# Mutating a nanobody against a DUF2282 domain-containing protein

The target, a DUF2282 domain-containing protein from Pseudomonadota: MKSFSAGAFAIIGCFLTMAASTQVNAGDCIKNQDGNVVCGKGQCATDQYGKVLCAKEGGGAMRDQHGDVKCGVGYCATDDLGQLKCSAKAGGGAATDSNGKVKCLGGCQNARQQLCEAAR

The starting nanobody: QVQLAETGGGLVQPGGARTLSCAASESILPKSDVGWYRQAPGKPRELVAEIFIDGSAEYGDSLKGRFTISRDNAANTVNLQMNNLAPEDTALYYCNADYFLGDDSEYYWGQGTQVTVSS

This is the structural model for those sequences.
């Protein structure tokens, strides 16, 4: 039966193993106002009322200057006007330069409340 | 040089309504996220409303559903409809355009238009 002598099957297995290793998520867990731990698939942050909101996988979450959590497709940073800018790419980084302007991998988007999910 | 201009401010009675309009001297608004901000004396500037390139909108929590932001790309304007105005809405109202240019963007600010709600 069959070894089929097929190194090709072994190669396919190796590729699947590599794909599985990319599923290690940068999810987040934090303690809510009741002392319970809640988790999300992306970064989490707590709003001014103690509610935890989380981004989707690969996304950032930050509390804005008004105490609301907003989320991005990718990770976020705050500009010198207090605006949250996020990478347009999941897992993409963002950083604020010395002039207070945010630079993002794959372009910037403004953070949106709509991109947040409730923590679980 | 791109210029933003706000119109529609002025004196309003409590409970009244106003529409503010933000216009650009060039056709940049269809490629911009556009926000309305306000600043009252002695207070920090706050976001009132933002409309994104894809047409979705978000609002500051303090507005209690009284304000609506909309985009008219044919007119190259972004409008803020304000209803049920109260004295605490008295402020200088600015528009801002965040015009996307690949991996970067350019900010443009208007000079502001004063809305005063008399008590």
């Amino acid at each position: 039966m069959k070894s089929f002598s097929a190194g090709a099957f072994a190669i396919i297995g190796c590729f699947l193993t590599m794909a599985a290793s990319t599923q290690v998520n940068a999810g987040d867990c934090i303690k809510n106002q009741d002392g319970n731990v809640v988790c999300g698939k992306g970064q989490c942050a707590t709003d001014q009322y103690g509610k935890v909101l989380c981004a989707k996988e690969g996304g950032g979450a930050m509390r804005d200057q008004h105490g609301d959590v907003k989320c991005g497709v990718g990770y976020c940073a705050t500009d010198d006007l207090g605006q949250l800018k996020c990478s347009a790419k999941a897992g993409g980084g963002a950083a604020t330069d010395s002039n207070g302007k945010v630079k993002c991998l794959g372009g910037c988007q403004n953070a949106r409340q709509q991109l947040c999910e409730a923590a679980r | 040089q791109v210029q933003l201009a706000e119109t529609g401010g002025g004196l309003v009675q409590p409970g009244g309504a106003r529409t503010l309009s933000c216009a650009a001297s060039e056709s940049i608004l269809p490629k911009s996220d556009v926000g309305w901000y306000r600043q009252a004396p002695g207070k920090p500037r706050e976001l009132v409303a933002e409309i994104f390139i894809d047409g979705s909108a978000e609002y500051g929590d303090s507005l209690k559903g009284r304000f609506t932001i909309s985009r008219d790309n044919a007119a190259n304007t972004v409008n803020l409809q304000m209803n049920n105005l109260a004295p605490e809405d008295t402020a200088l109202y600015y528009c801002n355009a965040d015009y996307f240019l690949g991996d970067d963007s350019e900010y443009y600010w208007g000079q502001g238009t004063q809305v005063t709600v008399s008590s």

The site was mostly strand and loop: target residues Q65, H66 and K70, a stretch from D79 to K85, and a run from K101 to Q114 ending in a short helical segment. It was largely polar and rich in basic side chains. Numbering is sequential along each chain, without an antibody numbering scheme.

All structures were computed, as was every verdict on whether a mutation helped binding, hurt it or left it alone. The starting nanobody, which had no reliably modelled position on the target, served as the first lead.

## Round 1: F52→Y/S56→G

With F52→Y/S56→G in CDR2, the design ranked lower than the start. The ring at 52 gained a hydroxyl, while position 56 lost its side chain and became more flexible. Neither version docked convincingly, so no contact could explain the difference.

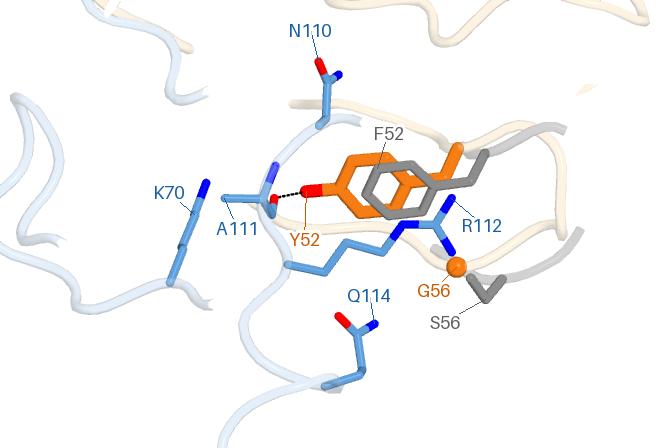
F52→Y/S56→G is shown near target K70, N110, R112 and Q114, with old side chains gray, new ones orange and target residues blue. These views use one predicted model apiece and draw its polar contacts as dashes; a bond that most other predictions lack is treated as absent in the text.

## Round 2: N96→S/D98→R

The CDR3 pair N96→S/D98→R gave weaker predicted binding. It shortened one polar side chain and turned a small acid into a long base. Added positive charge may have suited this basic site poorly, but the pose remained uncertain.

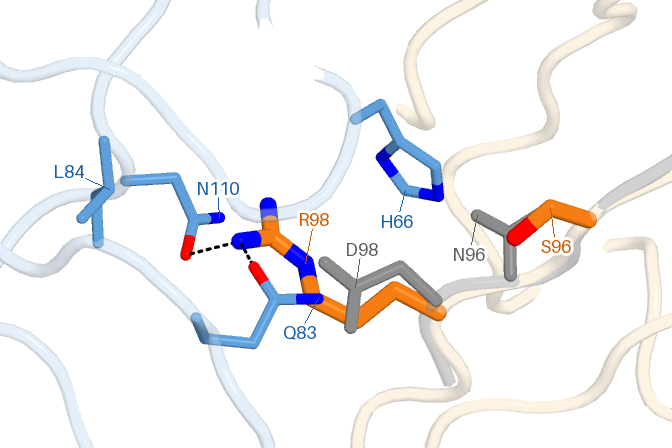
N96→S/D98→R is shown near target H66, Q83, L84 and N110, with the old binder laid onto the new pose.

## Round 3: E50→N/D103→T

E50→N/D103→T was predicted to diminish binding. Neutral polar groups replaced an acid in CDR2 and another in CDR3, and the nanobody still had no settled place on the target.

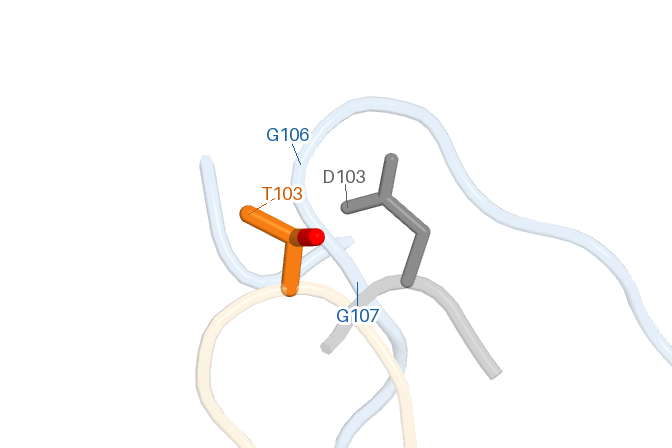
D103→T is shown beside target G106 and G107.

## Round 4: E50→Q/F52→E/D103→K

The variant carrying E50→Q/F52→E/D103→K ranked below the start. CDR2 lost an aromatic ring and had its negative charge moved along by two residues, while CDR3 position 103 reversed charge. No dependable interface emerged to distinguish these effects.

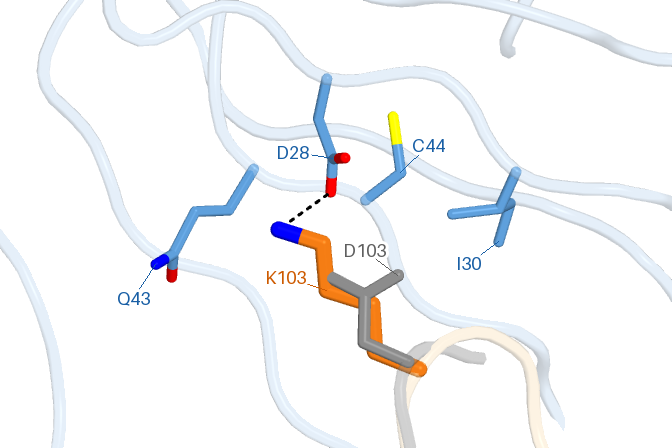
D103→K is shown near target D28, I30, Q43 and C44, with the old binder superposed on the new pose.

## Round 5: F52→A/D104→T

After F52→A/D104→T, the nanobody was predicted to bind more weakly. The mutations cut the CDR2 ring back to a methyl group and removed a different CDR3 acid. Docking was again too uncertain to interpret.

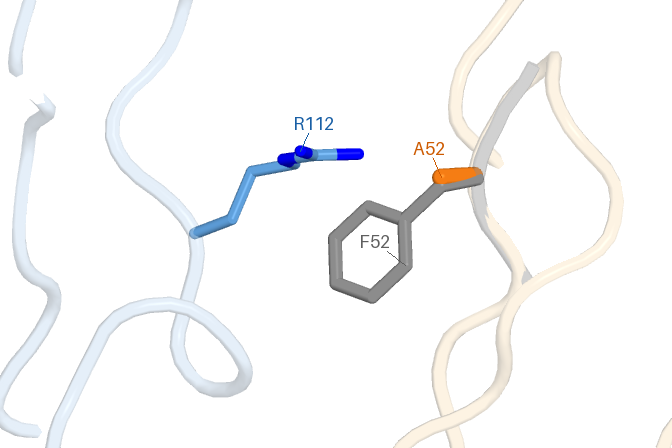
F52→A is shown near target R112, with the old binder laid onto the new pose.

## Round 6: F52→Y/D98→W/Y107→F

F52→Y/D98→W/Y107→F lowered the ranking. CDR2 gained a hydroxyl, and CDR3 became greasier, with an indole replacing an acid and a tyrosine losing its hydroxyl. The extra hydrophobic surface did not produce a well-defined complex.

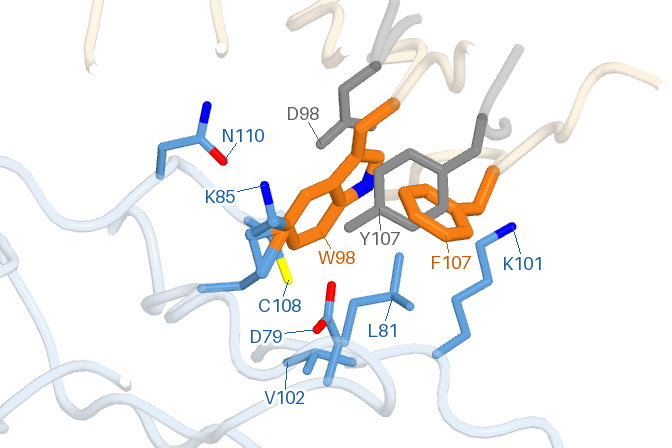
D98→W/Y107→F is shown among target D79, L81, K85, K101 and N110.

## Round 7: D33→S/F52→L

For D33→S/F52→L, predicted binding was weaker. Serine took away a CDR1 charge, and leucine kept CDR2 position 52 hydrophobic but not aromatic. The placement was unresolved, leaving the cause open.

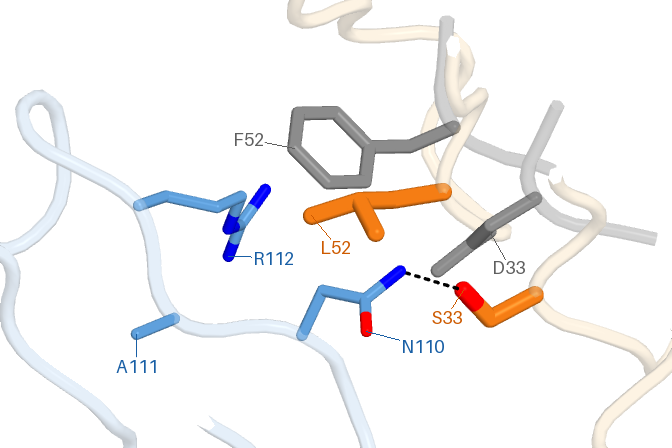
D33→S/F52→L is shown next to target N110, A111 and R112.

## Round 8: A57→F/D103→S/Y107→H

A57→F/D103→S/Y107→H ranked lower than the starting nanobody. It added a bulky ring to CDR2, and in CDR3 removed an acid and substituted a smaller, more polar ring. With no trustworthy contacts to go on, the start remained the current lead.

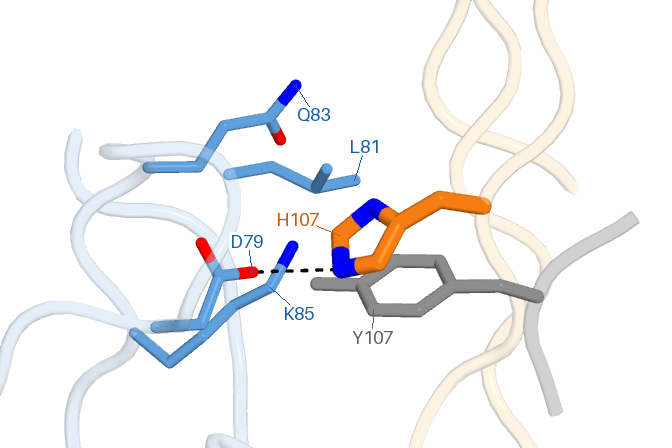
Y107→H is shown near target D79, L81, Q83 and K85.

## Round 9: E58→D/D98→S

E58→D/D98→S was predicted to boost binding greatly, and the design became the current lead. For the first time, the model had a well-defined interface. In CDR2, D58 hydrogen-bonded to target Q114 and to the backbone of target Q113. In CDR3, S98 hydrogen-bonded to target K85 and N110.

Serine is small and can both donate and accept hydrogen bonds, which may have let it fit between a lysine and an amide better than aspartate, or the bulky arginine and tryptophan tried earlier. Because the mutations arrived together, neither could be credited alone.

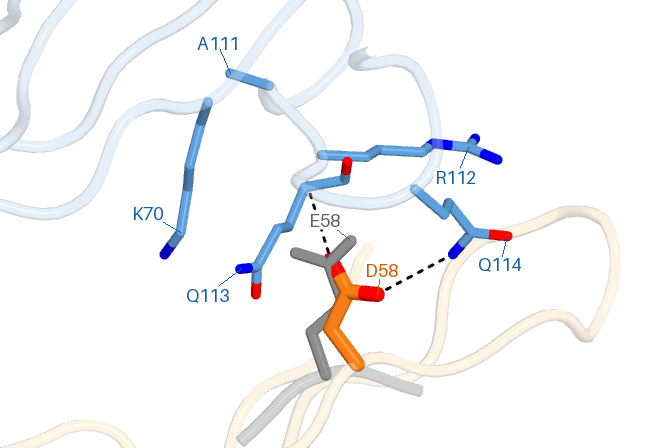
E58→D is shown with target K70, A111, R112, Q113 and Q114.

## Round 10: D104→W/S105→D

With D104→W/S105→D in CDR3, predicted binding was far weaker than for the current lead, and the defined pose disappeared. Binder D104 had formed a salt bridge with target K103. Binder S105 had nestled against target K85 and C108, hydrogen-bonding to the backbone of target V102 through both its side chain and its main chain.

Tryptophan could not replace the salt bridge, and aspartate lacked serine's hydroxyl donor. Either loss could have unseated the loop, even though its net charge was unchanged.

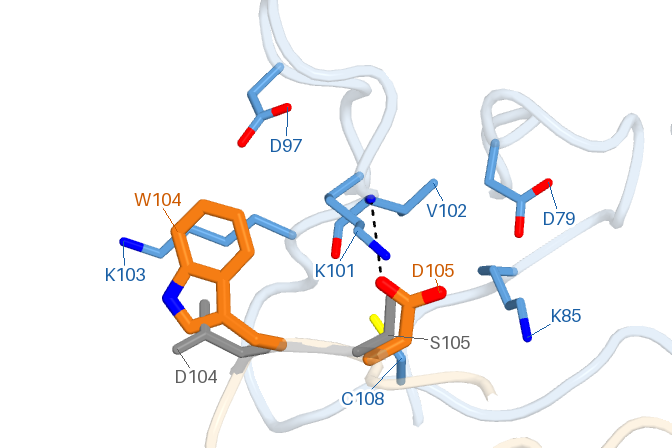
D104→W/S105→D is shown among target K85, V102, K103 and C108.

## Round 11: A57→T/Y107→T

A57→T/Y107→T ranked higher and was carried forward as the current lead. In CDR2, A57 had only grazed target Q114, whereas T57 hydrogen-bonded to it through its backbone. In CDR3, Y107 had lain against target D79, L81 and K101 and hydrogen-bonded to target D80. T107 instead hydrogen-bonded to target D79 and K85 while resting on L81 and Q83. Threonine's hydroxyl and methyl group seemed well matched to this patch of charges beside a leucine.

The framework adjusted too. Binder Y37 and R45 came against target H66, and Y37 switched its hydrogen bond from target Q83 to K70. Binder E50 lost its bond to target N110, and binder S98 its bond to target K85, so the gain probably reflected a wider rearrangement.

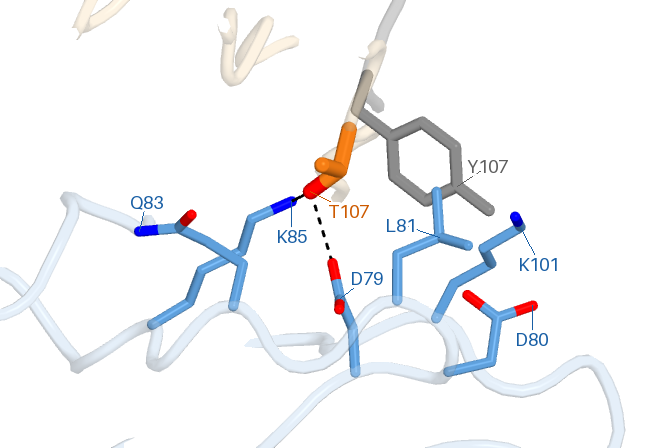
Y107→T is shown with target D79, D80, L81, Q83, K85 and K101.

## Round 12: D58→E/F100→H/E106→D

The design with D58→E/F100→H/E106→D was predicted to bind more tightly and took over as the current lead. Restoring glutamate at CDR2 position 58 kept the hydrogen bonds to target Q113 and Q114 and extended contact to target R112. Aspartate was evidently not essential there, which pointed to S98 as the likelier source of the round 9 gain.

In CDR3, H100 kept the contacts F100 had made with target C108 and Q109, but not those with K85 and N110. D106 preserved the salt bridge to target K101 while giving up a backbone hydrogen bond to target K85.

Elsewhere, binder E50 regained its hydrogen bond to target N110, binder F52 settled against that same residue, and binder D103 bonded to the backbone of target G106. Binder Y37 and E50 let go of target K70, and binder S56 of target Q114. This mix of gains and losses singled out no one mutation.

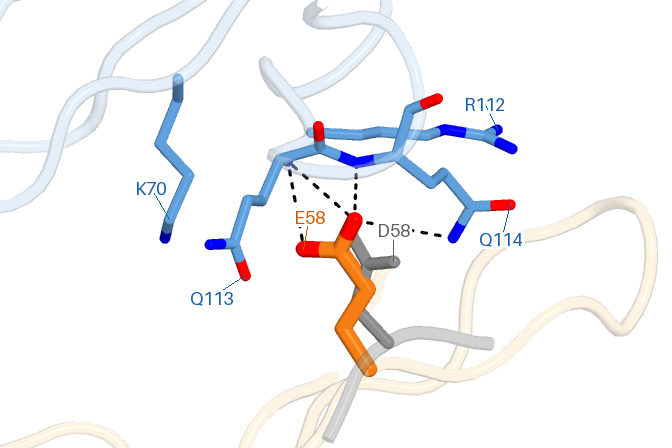
D58→E is shown with target K70, R112, Q113 and Q114.

## Round 13: S98→A/T107→W

S98→A/T107→W, both in CDR3, was predicted to diminish binding sharply. A98 lost the hydrogen bond to target N110 and made only glancing contact with it and K85. W107 leaned on target L81 and K101 but no longer hydrogen-bonded to D79 or K85.

Binder Y37 and R45 also lost their packing against target H66, and binder S105 its backbone bond to target K85. New hydrogen bonds, from binder Y37 and N96 to target Q83 and from binder H100 to the target C108 backbone, did not compensate. The result suggested that at least one of the small hydroxyl side chains mattered more than added bulk.

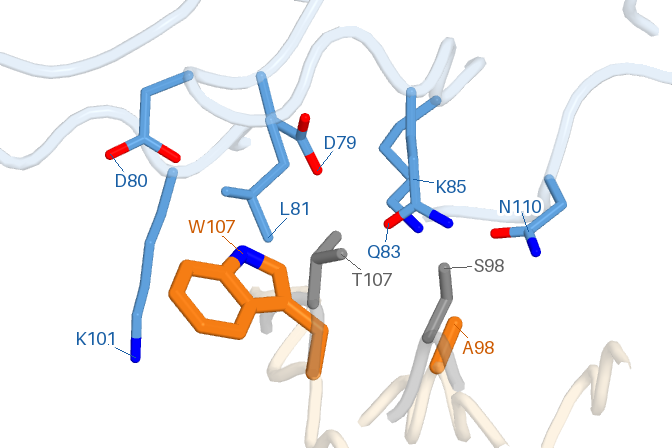
S98→A/T107→W is shown among target D79, L81, K85, K101 and N110.

## Round 14: D33→A/D104→E

D33→A/D104→E ranked far below the current lead. In CDR1, A33 still touched target N110 but could not make aspartate's hydrogen bond to its backbone. In CDR3, E104 kept the salt bridge to target K103, but the longer side chain brought its charge close to target D97, where repulsion may have offset the attraction.

Binder E58 also lost a hydrogen bond to target Q114, and binder S105 its backbone bond to target K85. Even a substitution that keeps the charge can put it in a less favorable place, although the change at 33 could equally have driven the drop.

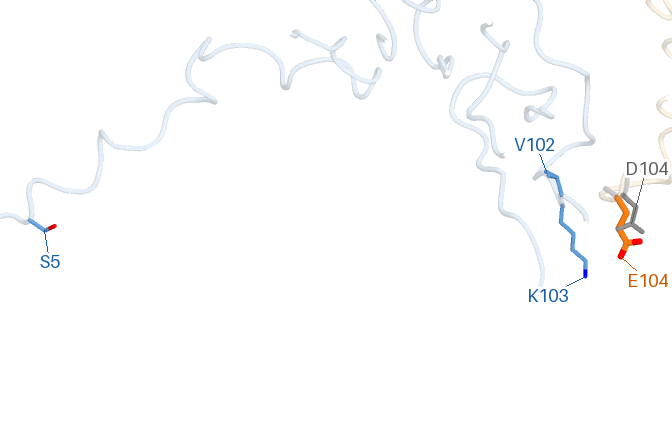
D104→E is shown near target S5, V102 and K103.

## Round 15: D54→W/D103→E

Under D54→W/D103→E, predicted binding was weaker. In CDR2, the salt bridge from D54 to target R112 gave way to a tryptophan that merely brushed target Q109. In CDR3, E103 kept the main-chain pairing with target C104 and the hydrogen bond to the target G106 backbone. It added contact with target L105 but lost the bond to G107.

Binder E58 again lost a hydrogen bond to target Q114. The missing salt bridge and a looser hold on the glycine loop were both plausible causes.

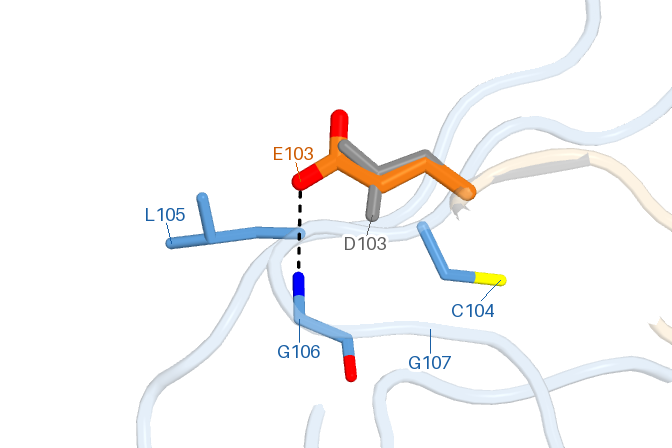
D103→E is shown with target C104, L105, G106 and G107.

## Round 16: D33→H/E58→I/T107→D

The variant with D33→H/E58→I/T107→D was predicted to bind much more weakly, and its pose shifted. In CDR1, H33 touched target Q109 and N110, hydrogen-bonding to the N110 side chain rather than its backbone. In CDR2, I58 kept contact with target R112 but, having no polar group, lost the hydrogen bonds to Q113 and Q114.

In CDR3, D107 gave up threonine's hydrogen bonds and its contact with target L81, scarcely reaching K85. Target D79 may have repelled it. Binder F52 and I53 gained contacts with target Q109, but the framework came away from target H66.

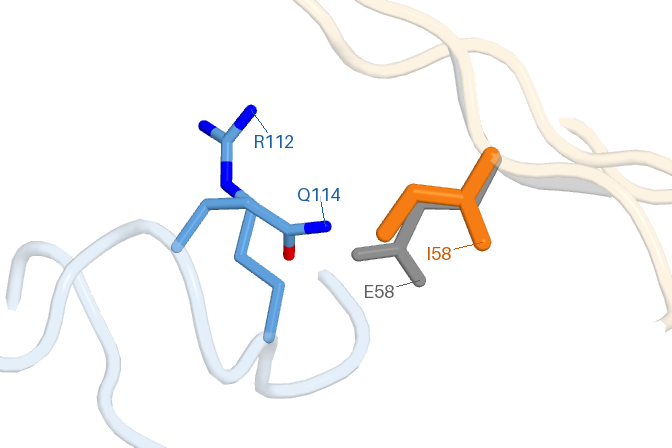
E58→I is shown near target R112 and Q114, with the old binder superposed on the new pose.

## The best design

The round 12 nanobody ranked highest overall: QVQLAETGGGLVQPGGARTLSCAASESILPKSDVGWYRQAPGKPRELVAEIFIDGSTEYGDSLKGRFTISRDNAANTVNLQMNNLAPEDTALYYCNASYHLGDDSDTYWGQGTQVTVSS

It differed from the start by A57→T/D98→S/F100→H/E106→D/Y107→T. Its predicted binding was far stronger, and its interface was modelled with confidence.

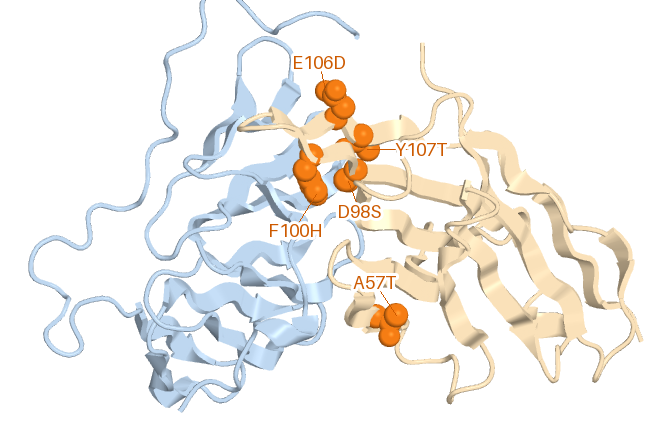
The whole complex is shown with the target pale blue, the binder pale orange and the side chains that differ from the start as orange spheres.

## What this target wants from a binder

The predictions favored short polar side chains in CDR3, though every mutation was tested alongside others, so individual preferences remained inferences. Small hydroxyl residues suited binder 98 (serine to target N110), 105 (serine to target K85) and 107 (threonine to target D79 and K85, against L81). Aspartates suited binder 103, at the backbone of target G106 and G107, and binder 104 and 106, paired with target K103 and K101. Binder H100 covered target C108 and Q109.

In the other loops, the models favored binder D33 and E50 hydrogen-bonding to target N110, and binder F52, D54 and S56 around target R112. The backbone of binder T57 and an acid at binder 58 held the target's Q113–Q114 segment. Framework Y37 and R45 lay against target H66, and framework W109 against target L81.

The predictions argued against trading these polar groups for hydrophobic ones, particularly tryptophan at binder 54, 98, 104 or 107 and isoleucine at 58. Nor was any acid good enough simply because the site was basic: designs with aspartate at binder 105 or 107, or glutamate at 103 or 104, all ranked lower.